# An antibody Fv against an ArsR-type protein from Gordonia

The starting design is an antibody Fv that sits on the strands and adjoining loops of its target, an HTH arsR-type domain-containing protein from Gordonia. All structures and binding effects described here are inferred by computation, and none has been observed experimentally.

Target sequence: MSDFDADSWAARFTLLSDPTRLRLVAEMHAHPGSTVAELAAAIGITENAASQSIRALRDQGWVRSEKMGRMVHYEVVGDAIVHRILHDIIGVGHISPAHGHDHAHP

Starting design: VH: EVKLEESGGGLVQPGGSLKLSCAASGFTFSDYGMSWVRQTPDKRLELVAATAGKVSKSYYPDSVKGRFTISRDRAKNTLYLQMSSLKSEDTAMYYCTRSDRGSIDGEMYWGQGTLVTVSA VL: DIVMTQSQKFMSTSVGDRVTVTCKASQNVEDELAWYQQKPGQSPKGLIYSATNRQSGVPDRFIGSGSGTDFTLTISNVQSGDLAEYFCQQYYDMPSTFGAGTKLELK

The two are predicted to dock like this:
Amino acid sequence: MSDFDADSWAARFTLLSDPTRLRLVAEMHAHPGSTVAELAAAIGITENAASQSIRALRDQGWVRSEKMGRMVHYEVVGDAIVHRILHDIIGVGHISPAHGHDHAHP
Amino acid sequence: EVKLEESGGGLVQPGGSLKLSCAASGFTFSDYGMSWVRQTPDKRLELVAATAGKVSKSYYPDSVKGRFTISRDRAKNTLYLQMSSLKSEDTAMYYCTRSDRGSIDGEMYWGQGTLVTVSA
Amino acid sequence: DIVMTQSQKFMSTSVGDRVTVTCKASQNVEDELAWYQQKPGQSPKGLIYSATNRQSGVPDRFIGSGSGTDFTLTISNVQSGDLAEYFCQQYYDMPSTFGAGTKLELK
């Protein structure tokens, strides 16, 4: 592991220390390509609050976006490290220490 | 240079199926939204499918929804249009298109087209 | 769907003239409008994006203008090679939609 950048990762993880942003990321993971309106409705927050949180998540490399027509669509970035972290946080299973976490995620 | 080359057009009977391909080169394939636009015999242009580049989102107008599927193979830099339950009104020249400079641009790059004729 | 209207189906002109092609949107599309040129036997070619910006390689005699609902493509110093059909397209809302075209003919 060369070039570990603790300052950059600290900034990225600081954003996830908020339950609203964690819920947004989880919703985007479950429903890739969601709009701000859909995400706000799913989490139970205003569109303005969702938009502000999503912008921060995008700026720190958790989320990507693309406009199609007048709507902007959001999803978790395709980075393997990000996907591994989010799978561990959002994933459905707790792994028993005795039978080894076999994280055969390819 | 951006290049888009369509293939797979032909004559099919109503109710038939056809898969169009668009070989793309000269740009980072995954970064750009792409579309299929058809031109009917009366020269009218109509979007029939669009897919985003960076996110997993596609759009279909009601006239083809449920019958057409857009997809891409990122390893082969190829865009596809799977067409099924074809009707005579689907007869058209089918163009593969790519946006310019992101989501605010129209269809600035067009292939040469592939002809689909649906006739009994 | 947003309807794009090109009220003139045909326009006749002479080399050296100035011609203006119009396009009207059924609702506000801001500046998310494109113009295309299609010469006989060829595929469409992008000319203008964002209502006013020329695509790379397009001569500066092609001038797009307008915003909201009313748009124009002005071709100054018309050349014989400008004999083509011109289409407008809004990409503000999905589905994106095209005008029916204006065919430019030389006298």

Binder residues are marked HC (heavy chain) or LC (light chain), and numbering is sequential along each chain. CDR-H2 lies against target strand residues R64, S65, E66, H73 and E75, making backbone hydrogen bonds to R64, E66 and E75. The light chain meets the nearby turn: LC E32 forms a salt bridge with target K67, LC D93 forms another with target R70, and LC M94 rests on target M68 and G69.

Each step mutates the reference, meaning the best design so far, and is judged against it.

## CDR-H2 and CDR-L3 around target M68 and R70

Step 1 is HC A50->M/Y59->R, at two CDR-H2 residues that only graze target M68. This pair of mutations is predicted to weaken binding. The variant has no reliable pose, so its contacts cannot be read. Methionine may crowd the site, or arginine may be ill suited to a nonpolar neighbour.

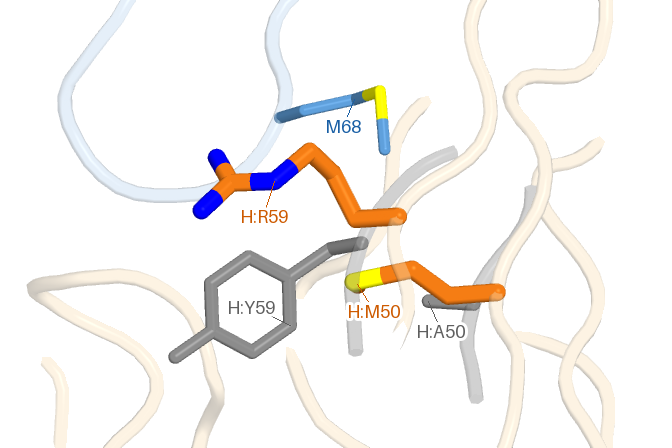
HC A50->M/Y59->R near target M68, with old side chains in gray, new ones in orange and target residues in blue. In every panel, a dashed line is a polar contact in that particular model; some don't hold up in repeat predictions, and the text doesn't count them.

Step 2 is HC T51->N/K54->G. HC T51 brushes target M68, while the backbone of HC K54 hydrogen-bonds to target R64 and E66. The variant shows reduced predicted binding, and again its placement is uncertain. Glycine could loosen a loop that needs to hold its backbone in position, though the asparagine may equally be responsible.

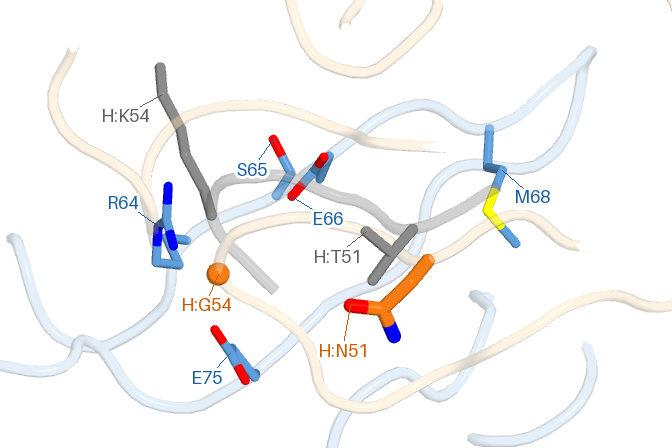
HC T51->N/K54->G beside target R64, S65, E66, M68 and E75.

Step 3 combines HC Y59->M with LC Y92->N. The first tyrosine hardly reaches target M68; the second, in CDR-L3, lies against target R70 and shares a backbone-to-backbone hydrogen bond with it. With these mutations, affinity is expected to increase, and the variant becomes the reference. HC M59 now packs on target M68, while LC N92 preserves both contacts with target R70. A flexible, nonpolar methionine plausibly fits its counterpart better than a rigid ring does, but neither mutation is tested alone.

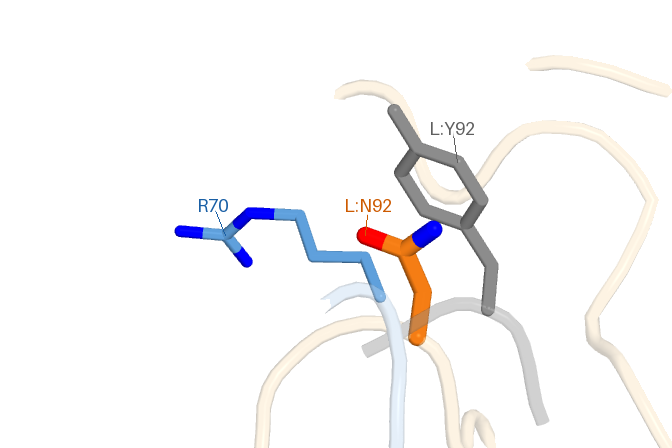
LC Y92->N beside target R70.

Step 4 combines HC A52->G with LC D93->N. The alanine rests on target E66, and the aspartate pairs with target R70. In this variant, the binder's modelled hold is weaker. HC G52 only skims target E66 and M68, and LC N93 offers a hydrogen bond in place of the salt bridge. HC V55 and M59 gain contact with target H73, but LC M94 leaves target M68. Lost packing and lost charge pairing are both plausible costs.

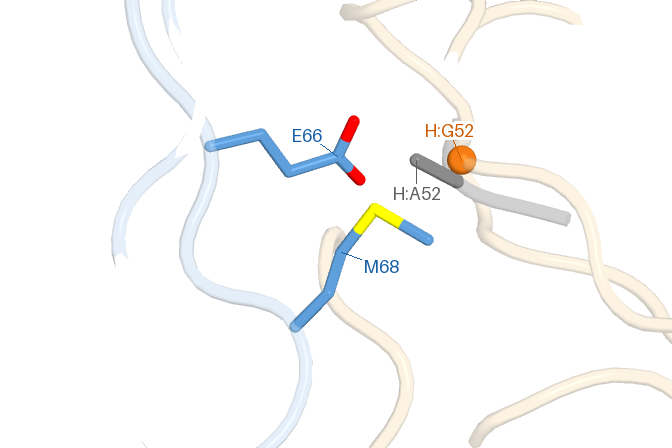
HC A52->G beside target E66 and M68.

## The middle of CDR-H2 and the target strands

Step 5 is HC A52->L/M108->F. HC A52 contacts target E66, whereas HC M108, in CDR-H3, has no lasting contact with the target. The change is predicted to be roughly neutral for binding, so the reference stands. HC L52 reaches across target E66, M68 and H73, and HC F108 remains out of contact. HC V55 gains target H73 as HC K57 loses target M68. That exchange, or an indirect cost of the phenylalanine, may offset the leucine's wider reach.

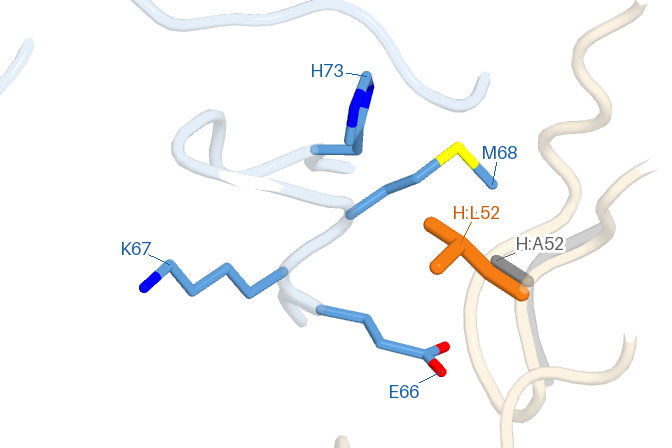
HC A52->L among target E66, K67, M68 and H73.

Step 6 is HC K54->F alone, at the residue whose backbone bonds to target R64 and E66. The mutation is predicted to weaken binding. Both hydrogen bonds survive and the ring adds packing on target E66, so the contacts do not explain the loss. One possibility is that lysine's positive charge is useful near the target's glutamates, an advantage that glycine in step 2 also lacks.

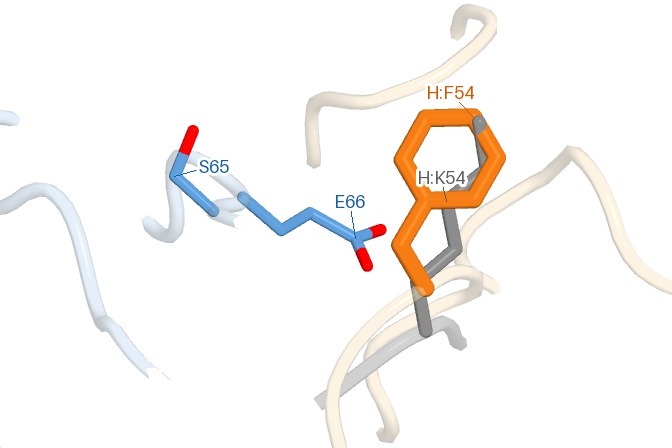
HC K54->F beside target S65 and E66.

Step 7 is HC S56->D. The serine hydrogen-bonds to target E75 through both its backbone and its side chain. The variant shows reduced binding in the model. Only the backbone bond remains. Aspartate normally cannot donate a hydrogen bond as a hydroxyl does, and its negative charge probably repels the glutamate.

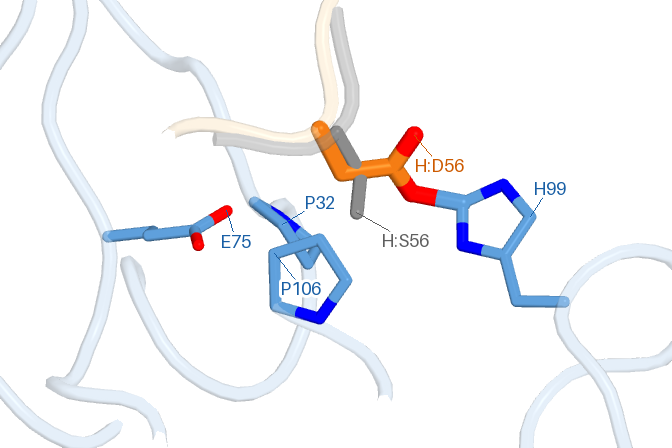
HC S56->D with target P32, E75, H99 and P106, the old binder being overlaid on the new pose.

Step 8 is HC A52->L/S56->H, replacing the alanine on target E66 and the serine bonded to target E75. Affinity is predicted to increase, and this variant becomes the reference. HC L52 again spans target E66, M68 and H73. HC H56 keeps both hydrogen bonds to target E75 and also packs against it.

Elsewhere, HC K54 and V55 gain packing on target R64 and H73 respectively, HC I104 forms a backbone bond with target K67, and HC K57 loses target M68. Comparison with step 5 points toward the histidine, which is both a donor and a broad ring. The comparison is imperfect, however, because that variant also carries HC M108->F.

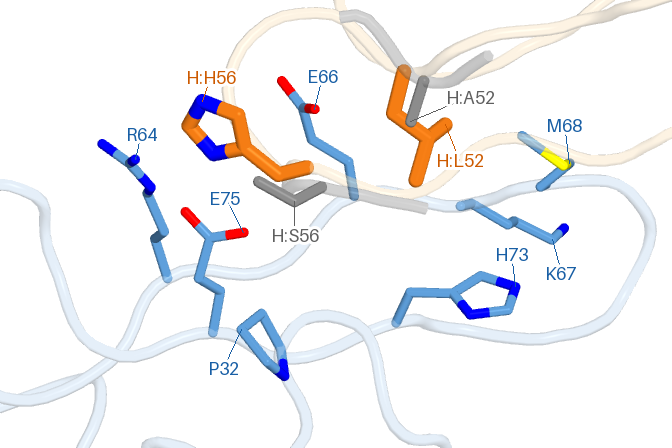
HC A52->L/S56->H with target P32, R64, E66, K67, M68, H73 and E75.

Step 9 is HC H56->F, at the histidine that bonds to and leans on target E75. In this variant, the binder's computed hold is weaker. The phenylalanine retains the backbone bond but packs on target P32 instead, and HC K57 loses contact with target G33. Together with step 7, this suggests that the position needs a side-chain hydrogen bond donor, which a nonpolar ring cannot supply.

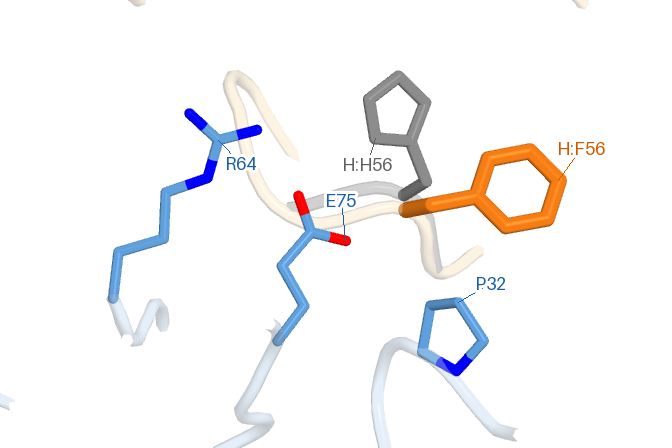
HC H56->F with target P32, R64 and E75.

Step 10 is HC T51->M/L52->W. The threonine is at the edge of target M68, and the leucine covers target E66, M68 and H73. The change is predicted to hurt binding badly. No dependable pose emerges. Tryptophan may be too large for the space that leucine fills, or methionine may distort the loop.

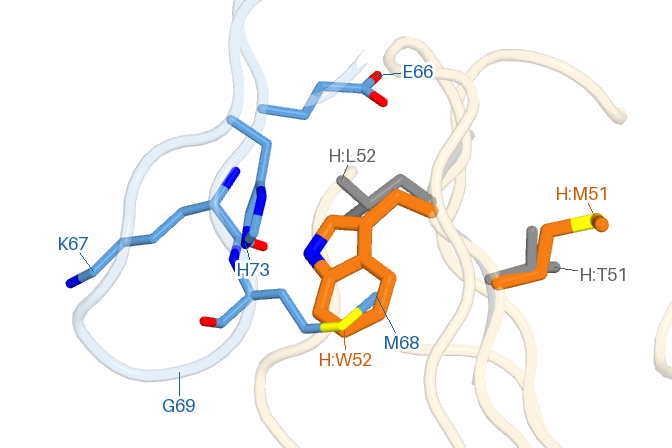
HC T51->M/L52->W overlaid on the reference pose, with target E66, K67, M68, G69 and H73.

Step 11 combines HC L52->F with LC N92->I. The leucine packs on target E66, M68 and H73, and the asparagine is backbone-bonded to target R70. These mutations are predicted to weaken binding greatly. HC F52 touches the same residues as leucine, and LC I92 keeps the bond while adding packing on target R70.

The losses lie elsewhere: HC V55 leaves target R64, and HC S103 and I104 both let go of target K67, although HC K57 gains a hydrogen bond to the backbone of target G33. Either the rigid ring or the branched isoleucine may shift the way the Fv sits.

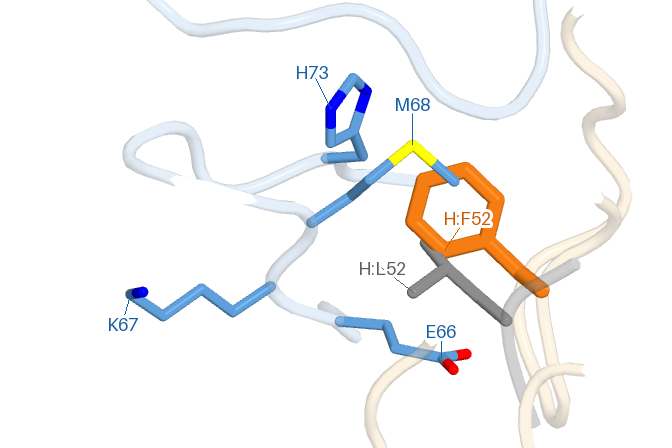
HC L52->F among target E66, K67, M68 and H73.

## The flanks of CDR-H2 and the neighbouring loops

Step 12 is HC K57->Y, where the lysine lies against target G33 and H73. The variant shows improved predicted binding and becomes the reference. Tyrosine keeps both contacts and adds target M68, and HC A50 now packs on that methionine too. Because the mutation is made alone, the gain can be assigned to it. The broad ring probably covers this patch better than a slender, charged chain.

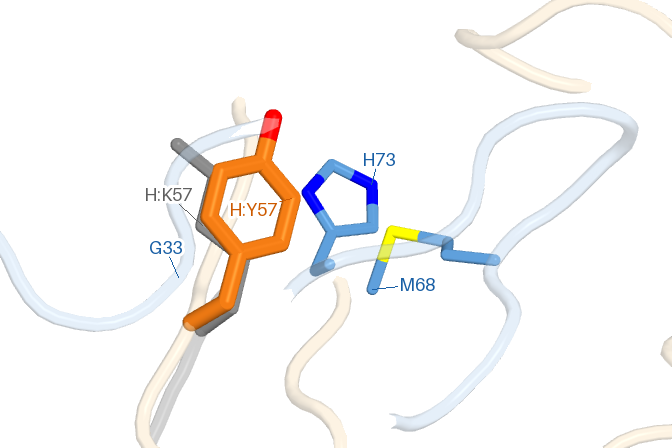
HC K57->Y with target G33, M68 and H73.

Step 13 is HC A50->D/D105->N. The alanine packs on target M68, while the aspartate, in CDR-H3, has only a marginal contact with target K67. Affinity is expected to fall sharply. HC D50 still touches target M68, but HC N105 makes no stable contact. Burying a charge against methionine is likely to be costly, and removing one near target K67 may sacrifice some attraction.

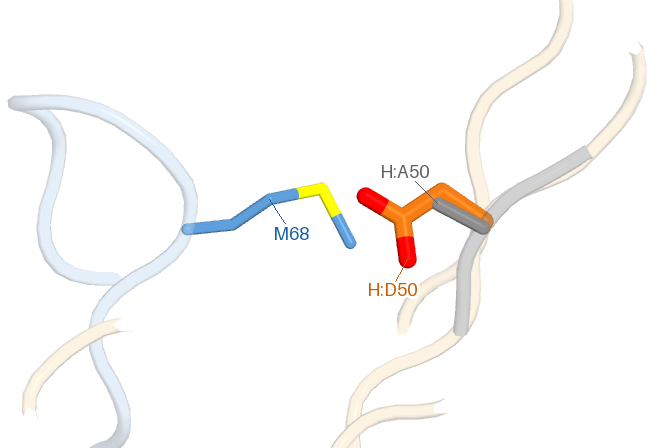
HC A50->D beside target M68, the old binder being overlaid on the new pose.

Step 14 combines HC G53->N with LC D93->Q. The glycine backbone bonds to target E66, and the aspartate both packs and forms a salt bridge with target R70. The binder's modelled hold is weaker. HC N53 keeps the backbone bond, whereas LC Q93 keeps only the packing. LC N92 gains packing on target R70, but HC A50 loses target M68 and LC M94 loses target G69. As in step 4, a decline accompanies loss of the salt bridge, though each time a second mutation clouds the cause.

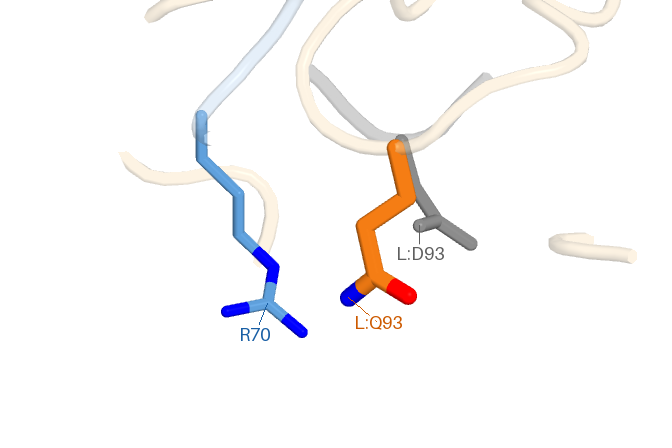
LC D93->Q beside target R70.

Step 15 is HC Y57->N/S103->Q. The tyrosine covers target G33, M68 and H73, and the serine, in CDR-H3, rests on target K67. The change is predicted to hurt binding severely. HC N57 still touches target H73 and bonds to the backbone of target G33, but no longer reaches target M68. HC Q103 stays on target K67. Loss of the aromatic surface is the likelier cause, in keeping with step 12, although the glutamine may contribute.

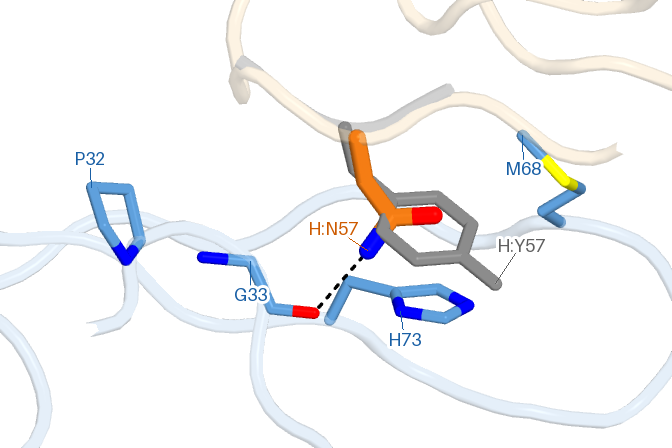
HC Y57->N with target P32, G33, M68 and H73.

Step 16 is HC T51->F/L52->I, replacing the threonine that grazes target M68 and the leucine on target E66, M68 and H73. These mutations are predicted to weaken binding greatly, and the variant cannot be placed with confidence. Isoleucine branches closer to the backbone than leucine and may fit poorly. All variants that replace HC T51 lose a reliable pose, which hints that it supports the loop, but it is never mutated alone.

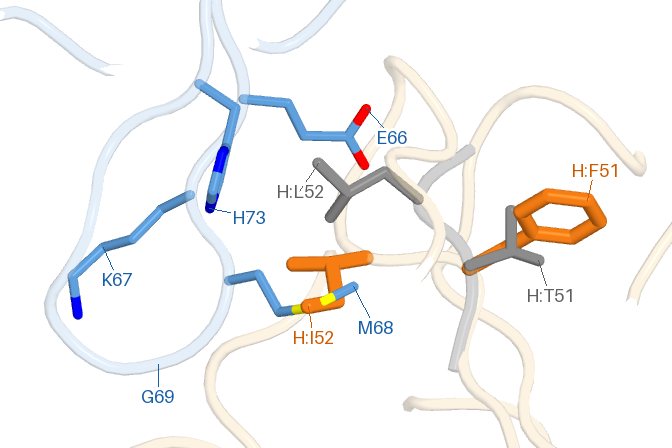
HC T51->F/L52->I overlaid on the reference pose, with target E66, K67, M68, G69 and H73.

## The resulting interface

The best design overall comes from step 12 and carries HC A52->L/S56->H/K57->Y/Y59->M and LC Y92->N. It is predicted to bind far better than the starting design, with moderate confidence in the modelled interface.

Final design: VH: EVKLEESGGGLVQPGGSLKLSCAASGFTFSDYGMSWVRQTPDKRLELVAATLGKVHYSMYPDSVKGRFTISRDRAKNTLYLQMSSLKSEDTAMYYCTRSDRGSIDGEMYWGQGTLVTVSA VL: DIVMTQSQKFMSTSVGDRVTVTCKASQNVEDELAWYQQKPGQSPKGLIYSATNRQSGVPDRFIGSGSGTDFTLTISNVQSGDLAEYFCQQYNDMPSTFGAGTKLELK

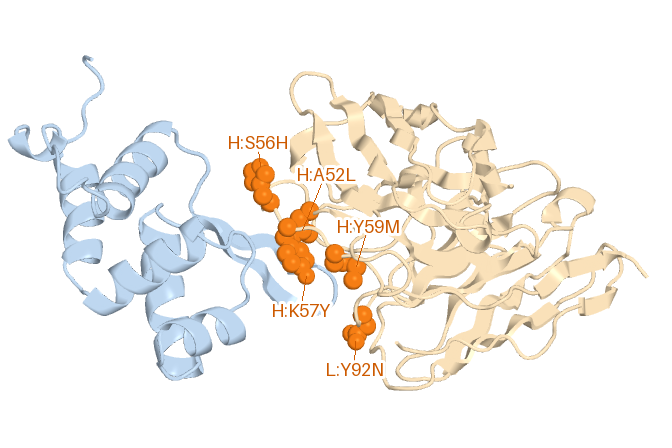
The whole final complex, with the target in pale blue, the binder in pale orange and side chains that differ from the start as orange spheres.

The predictions favor a binder that surrounds target M68 with uncharged, largely nonpolar side chains: a small alanine at HC 50, leucine at HC 52, tyrosine at HC 57, and methionines at HC 59 and LC 94. The leucine and tyrosine also cover target H73. Beside them, HC G53, K54 and V55 anchor the loop through backbone bonds to target R64 and E66, with the valine packing across the strands.

At the polar edges, the models favor a donor such as histidine at HC 56 for target E75. They retain acidic residues at LC 32 and LC 93 for target K67 and R70, although LC E32 is never varied. Asparagine at LC 92 suffices for the backbone bond to target R70.

Single mutations argue against phenylalanine at HC 54 and against aspartate or phenylalanine at HC 56. Paired mutations argue, less firmly, against charge next to target M68, aromatic bulk at HC 52, replacing HC T51 and neutralizing LC D93.